A site built largely from loops and strands poses a double chemical problem: a binder must cover nonpolar side chains while leaving no buried polar group without a partner. On Protein hit from Methylobacterium frigidaeris, the target here, leucines, valines and phenylalanines lie among histidines, lysines and accessible backbone. Every structure and outcome below was computed, and none was measured.

Target sequence: MRHTGCVFCAIEPDQVIDENDHAFLIRDLYAVKPLHSLVIPKRCVSDQLALEPAEILAVQDLVVRATDAIRALDPTVAGFNVGSNIGAVAGQKVFHAHIHIIPRRAGDSAPPPGAA

Starting binder, a 65-residue minibinder: GMSVEEFIARLPEMGFNPEAAEEFARAYAAGEVGPDDGLPDSPESADEPLMRRLIVPQYRKLVLQ

Co-folded model of the target and the binder:
């Protein structure tokens, strides 16, 4: 389901690299880490806590598929941060639910920067 | 295109956090920051670069065109 105005409701089909009944996967070129990806529920809801059970399963299915694909593409990937920020106080900046998949590599665990 | 103030007023209906989006959009419109400037490199802050990169195409479409 899509809503007029919402930027995640207007994602172009050619940006979608995988999808299922309730969610889609996009690869992004965001600066956090190479191969950073997003799993986005098709229904426009504010956050991960608003997902219905079928949507939760659909999101998890794409997370597993995406992480498998990333490991196959880049053998240096040793782990992932998978999750979302819920609510403005927790750093949520886009109020259409989205799950970050952030590949991590040896050396990525340097001391946390003071930036944000 | 619309004015910068009209653009900022519409950011919440696009799904953006109003305070964070206004702060970035004003600085971007003034030429003070690019979408990649000063971005955090931690997973907890990943929404900030996401937001900035989503705002820029909207600004180009609605303000500059």
């Amino acid at each position: 389901m899509r809503h007029t105005g919402c930027v995640f409701c207007a994602i172009e089909p050619d940006q979608v690299i995988d999808e299922n009944d309730h969610a889609f996967l996009i690869r992004d070129l965001y600066a956090v880490k190479p191969l950073h990806s997003l799993v986005i529920p098709k229904r426009c809801v504010s956050d991960q806590l608003a997902l219905e059970p079928a949507e939760i399963l659909a999101v998890q299915d794409l997370v597993v598929r995406a992480t498998d694909a990333i490991r196959a593409l880049d053998p240096t990937v040793a782990g992932f941060n998978v999750g979302s920020n819920i609510g403005a106080v927790a750093g949520q900046k886009v109020f259409h639910a989205h799950i970050h998949i952030i590949p991590r590599r040896a050396g990525d665990s340097a001391p946390p920067p003071g930036a944000a | 295109g619309m004015s910068v103030e009209e653009f900022i007023a519409r950011l919440p209906e696009m799904g953006f956090n109003p305070e964070a989006a206004e702060e970035f959009a004003r600085a971007y419109a003034a030429g003070e920051v690019g979408p990649d400037d000063g971005l955090p490199d931690s997973p907890e802050s990943a929404d900030e670069p996401l937001m900035r990169r989503l705002i820029v195409p909207q600004y180009r479409k609605l303000v500059l065109q």

All mutations were made in the binder, each time on the running best, which was initially this starting sequence.

## Trial 1

The combination G15D, A20N and D41Y was predicted to be highly detrimental to binding. No reliable pose emerged. Binder G15 had formed a backbone hydrogen bond with target F95, A20 had rested against target K93, and D41 had grazed target K33. Glycine permits loop conformations that aspartate disfavors, one possible explanation.

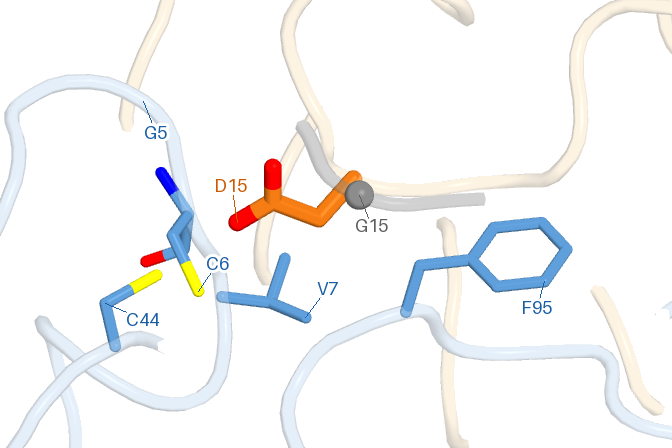
G15D laid onto the earlier pose near target V7 and F95, with the old side chain gray, the new one orange and target residues blue. In every panel, a dashed line is a polar contact in that particular model; the text goes by what most predictions agree on, which may be fewer bonds.

## Trial 2

R53M and L54F rendered the binder far less sticky in the prediction. In the binder's third helix, R53 had lain against target Y30, and L54 against target V7 and F8. A rigid ring may have crowded the leucine's space, but the variant could not be placed with confidence.

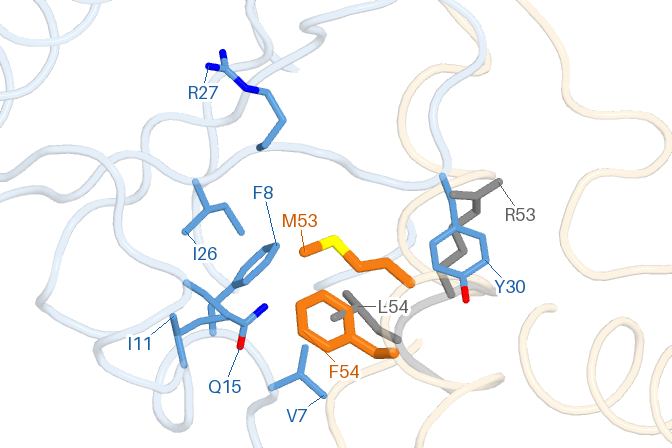
R53M and L54F with target V7, F8 and Y30.

## Trial 3

F16L and R53H were introduced, and the computed outcome was a steep decline. Binder loop residue F16 had covered target V7 and V94, which a smaller leucine might do less fully. The pose was uncertain, and losing the arginine beside target Y30 could equally have mattered.

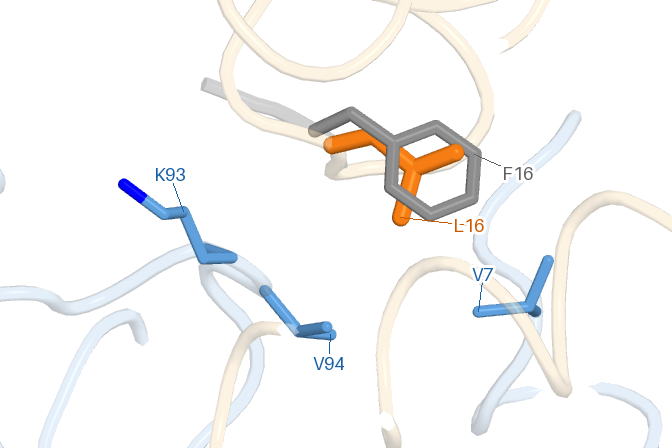
F16L with target V7, K93 and V94.

## Trial 4

Against the running best, M14L with D47I likely lost on binding by a wide margin. No dependable pose resulted. Binder M14 had bonded to target V7 through its backbone, which leucine also offers. Binder D47, in the third helix, had hydrogen-bonded to target H98, H100 and the backbone of K93 and V94. Isoleucine cannot serve those partners, making it the likelier cause.

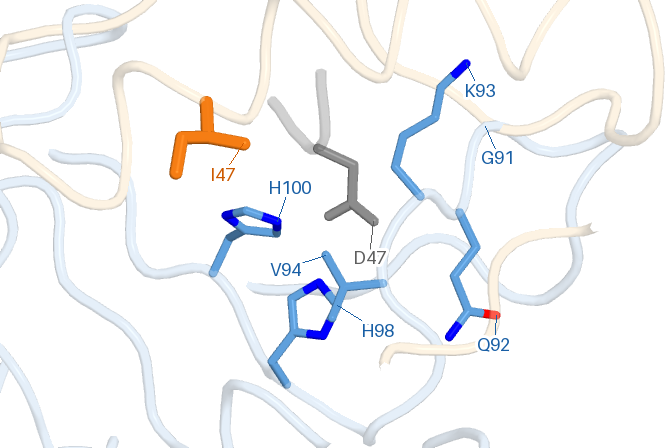
D47I laid onto the earlier pose among target K93, V94, H98 and H100.

## Trial 5

The N17Q and P57R variant was predicted to bind better. Binder Q17 kept the backbone hydrogen bond to target K93 and the packing against K93 and F95, while its longer side chain also reached target A88. Binder R57 hydrogen-bonded to target Q15, where proline had made no lasting contact. Either could have helped, and both were carried forward.

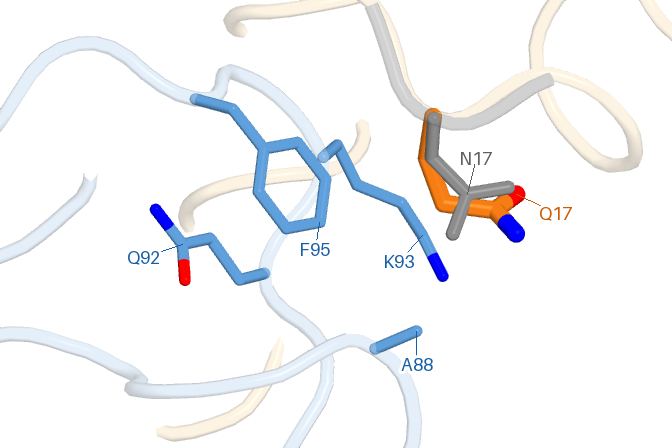
N17Q with target A88, K93 and F95.

## Trial 6

For predicted binding, Q17L, P40D and P43A together were very harmful. The model settled on no trustworthy arrangement. Binder Q17 had touched target A88, K93 and F95, whereas P40 had lacked a steady partner. Binder P43 had met target N81 near the start of the third helix, so alanine may have sacrificed both packing and rigidity.

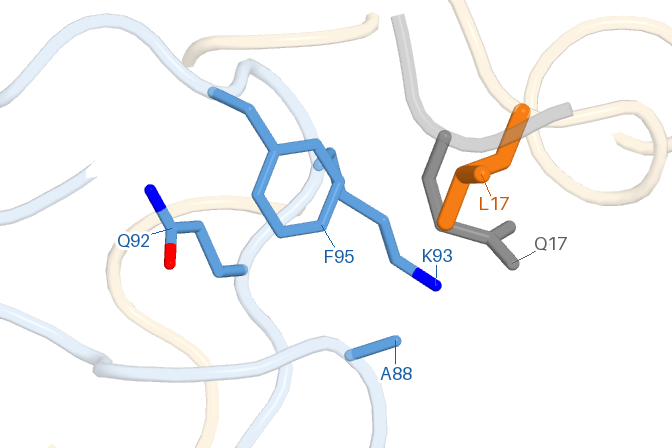
Q17L with target A88, K93 and F95.

## Trial 7

Applied together, F16Y, E44L and D47S were predicted to be severely detrimental. The binder's placement became unreliable. Tyrosine added a hydroxyl to the ring that had covered target V7 and V94, and leucine replaced a residue whose backbone had bonded to target N85. Serine was probably too short to bridge target K93, H98 and H100 as aspartate had.

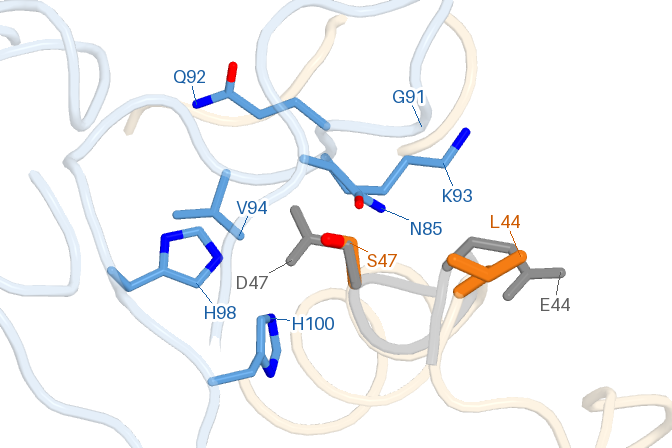
D47S and E44L with target N85, K93, H98 and H100.

## Trial 8

E44D and L50F left the modelled binder much less sticky. Binder D44 preserved the backbone hydrogen bond to target N85. Binder F50 kept target L38, V94 and H98 and reached I40, but lost the leucine's contacts with target F8 and H100. The ring apparently fitted this pocket poorly, although its effect was not isolated.

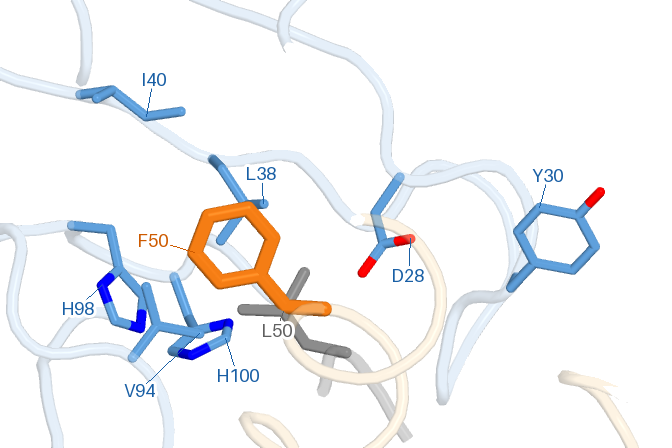
L50F with target L38, I40, V94, H98 and H100.

## Trial 9

Q17L, P49A and L50I were introduced, with essentially no change in predicted binding. Binder L17 reproduced the glutamine's contacts, and A49 lost the proline's faint touch on target Y30. Binder I50 kept target L38 and gained L29, giving up F8, V94, H98 and H100. New contacts from binder E13 and M14 to target C6 and V7 may have compensated. The running best stood.

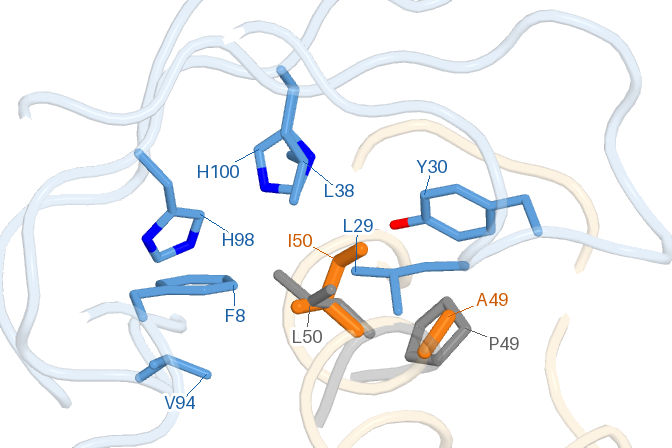
L50I and P49A with target L29, Y30 and L38.

## Trial 10

Against the running best, P40D, P49A and L50I likely won on binding. Binder D40 gained a backbone hydrogen bond to target Y30, against which A49 now packed. Binder I50 exchanged target F8 for L29 while retaining L38, V94, H98 and H100, and binder R53 and L54 also met target L29.

This closer engagement plausibly outweighed the lost bond from binder E44 to target N85 and the approach of binder D41 to the like-charged target D108. All three mutations were kept. With Q17L and P40D each now tolerated in another combination, P43A became the main suspect in trial 6.

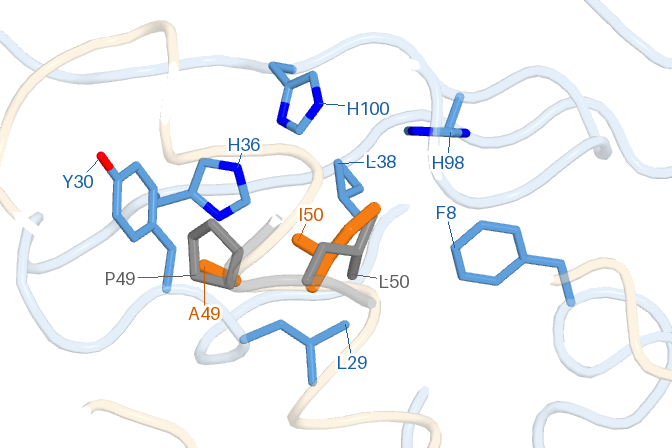
L50I and P49A with target L29, Y30, L38, H98 and H100.

## Trial 11

The A49L and R57F variant was predicted to bind worse. The bulkier binder L49 met target V32 instead of Y30, and F57 found no stable partner where arginine had by then only brushed target Q15 and L29. Binder I50 lost target H98 and R53 lost target L29, suggesting a shifted helix, despite a new salt bridge from binder D41 to target R104.

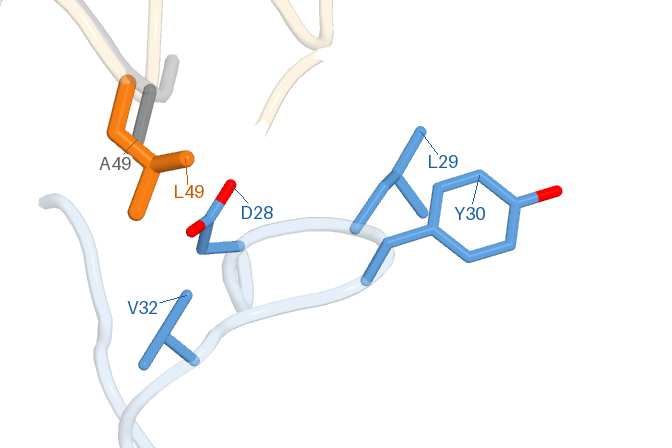
A49L with target L29, Y30 and V32.

## Trial 12

E48G with M51I was harmful to computed binding. Glycine removed the salt bridge from binder E48 to target K93 and may have loosened the helix. Binder I51 still leaned on that lysine, but I50 lost target H98. New packing against target A31 and V32 apparently did not compensate.

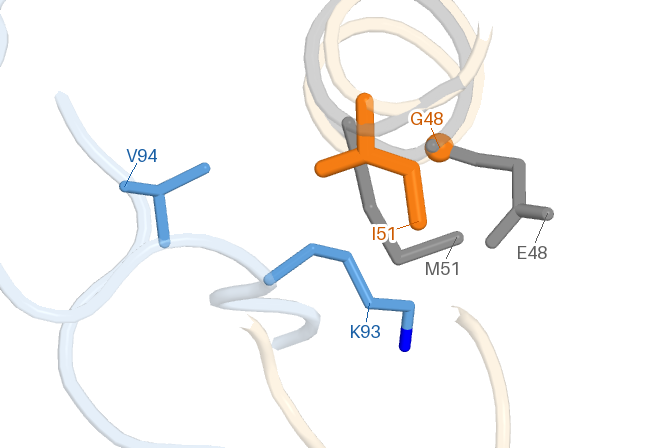
M51I and E48G with target K93 and V94.

## Trial 13

D47I and I50V were predicted to be strongly detrimental. No credible pose remained. Isoleucine could not supply binder D47's hydrogen bonds, by then to target N85, H98, H100 and the K93 backbone. Valine also shortened the side chain filling the pocket at target L29 and L38.

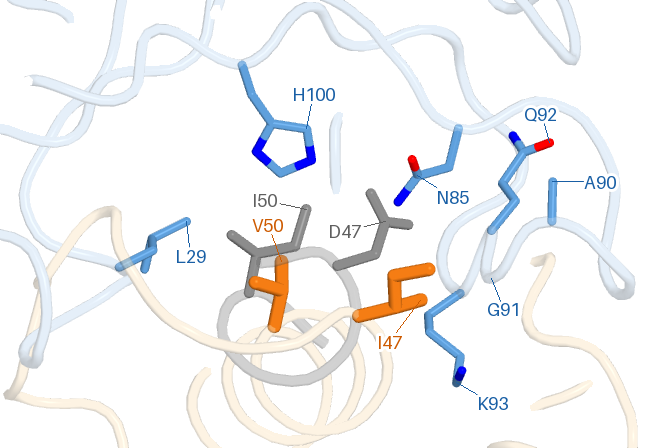
D47I and I50V laid onto the earlier pose near target L29, N85, K93 and H100.

## Trial 14

D41K, D47N and R53G made the binder far less sticky in the model. Binder K41 removed the like-charge pairing with target D108, touched target V32 and bonded through its backbone to target K33. However, binder N47 merely rested against target N85 and G91, without the aspartate's hydrogen bonds, and G53 lost target L29. Since asparagine nearly matches aspartate in shape, the carboxylate itself appeared important.

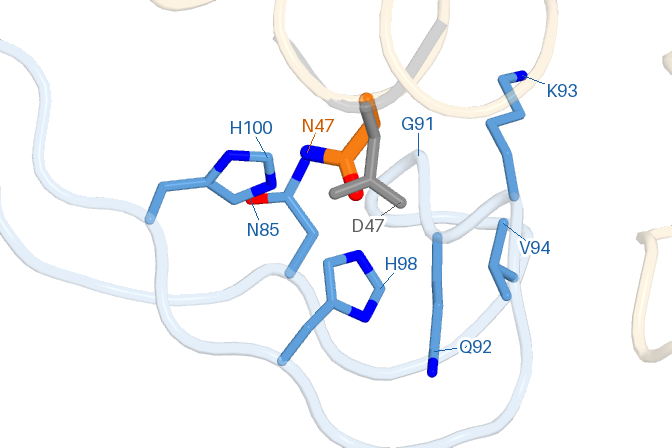
D47N with target N85, G91, K93, H98 and H100.

## Trial 15

Q17E and A46V were introduced, and predicted binding stayed about level. Binder E17 retained the glutamine's contacts with target K93 and F95. Binder V46 added target I102 to the alanine's Y30 and H100, while binder D41 traded its proximity to target D108 for a salt bridge with R104. These apparent gains did not explain the tie, and neither mutation was kept.

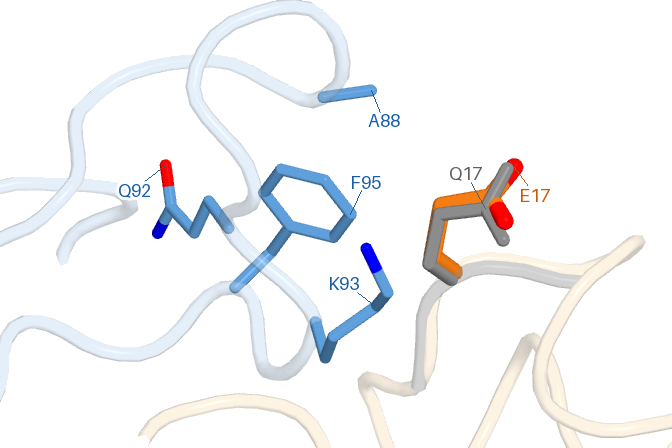
Q17E with target A88, K93 and F95.

## Trial 16

Against the running best, D41P, S45A and L54Q likely lost on binding. Binder P41 only skimmed target V32 and K33, and A45 lost a faint contact with target Y30. Binder Q54 touched target V7 and F8 and hydrogen-bonded to Q15, but left L29, as did binder R53. A polar amide may have suited this nonpolar patch less well than leucine.

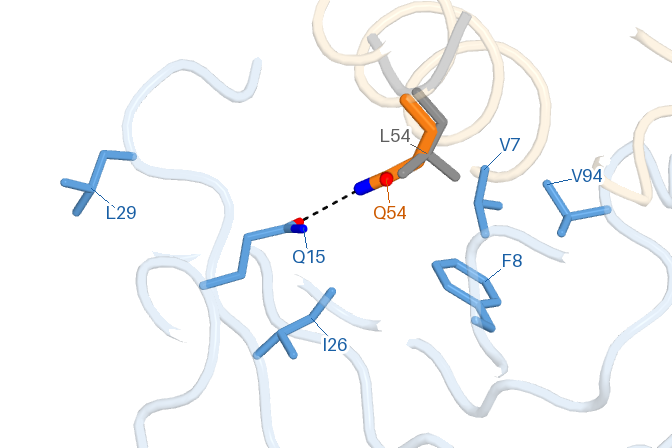
L54Q with target V7, F8, Q15 and L29.

## Trial 17

The L39M and S42N variant was predicted to bind better. The mutated loop residues' own contacts offered no explanation: binder M39 still grazed target V32, and N42 kept the backbone hydrogen bond to target Y30. Neighboring binder P43, however, gained packing against target R104 and P111, suggesting an indirect benefit from repositioning. Both mutations were carried forward.

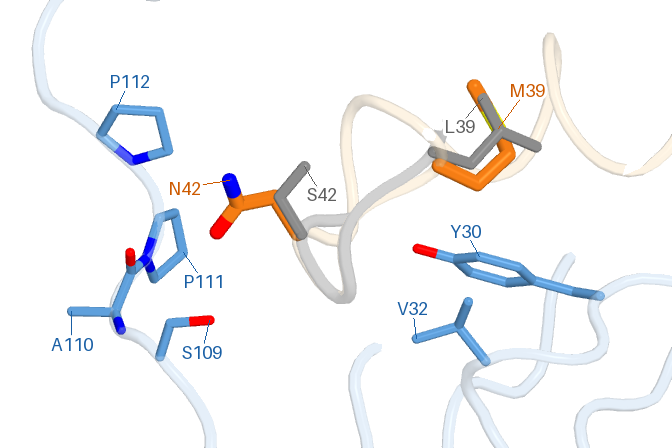
S42N and L39M with target Y30, V32 and P111.

## Trial 18

For predicted binding, E13D with N42S was harmful. Binder position 13, in the first helix, remained marginal to target G5 and C6. The restored serine made no steady contact, and binder P43 lost target P111. This supported a role for N42 without isolating it.

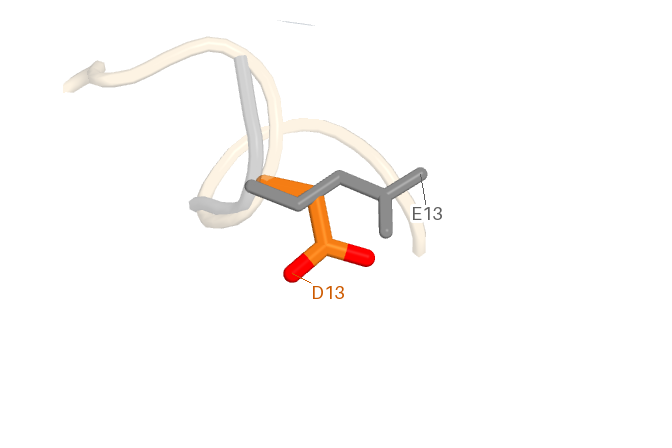
E13D, with no target residue close enough to be drawn.

## What the target asked of a binder

The best design came from trial 17 and carried N17Q, L39M, P40D, S42N, P49A, L50I and P57R. It was predicted to bind far better than the start, with a confidently modelled interface.

Final sequence: GMSVEEFIARLPEMGFQPEAAEEFARAYAAGEVGPDDGMDDNPESADEAIMRRLIVRQYRKLVLQ

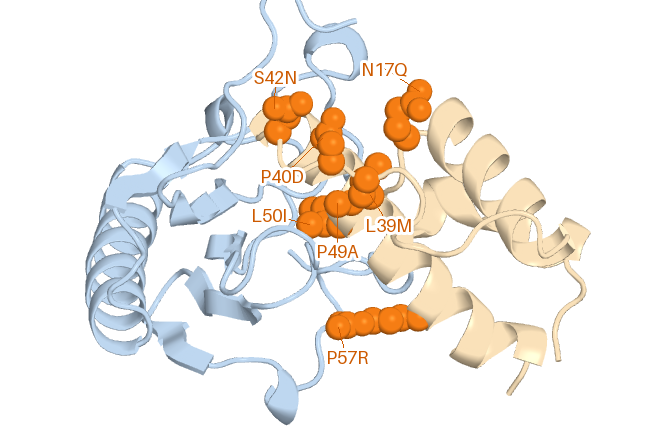
The final complex, with the target pale blue, the binder pale orange and side chains that differ from the start as orange spheres.

The predictions favored a polar anchor surrounded by closely fitted packing, although mutations were always tested in groups. The anchor was binder D47, bonded to target H98, H100 and the K93 backbone; every variant replacing it fared far worse. Around it, they favored leucine or isoleucine at binder position 50 against target L38, leucine at 54 against target F8 and L29, arginine at 53 beside target L29, and small residues at 46 and 49 against target Y30.

On one flank, the favored binder used backbone hydrogen bonds from positions 14, 15 and 17 to target V7, F95 and K93, keeping G15 and F16 while tolerating several side chains at 17. On the other, the backbones of binder D40 and N42 held target Y30, and binder P43 lay against target N81, I102, R104 and P111.

The predictions argued against removing the carboxylate at binder position 47, placing aromatic rings at 50 or 54, enlarging 49, altering F16, or introducing glycine at 48 or 53 in the third helix.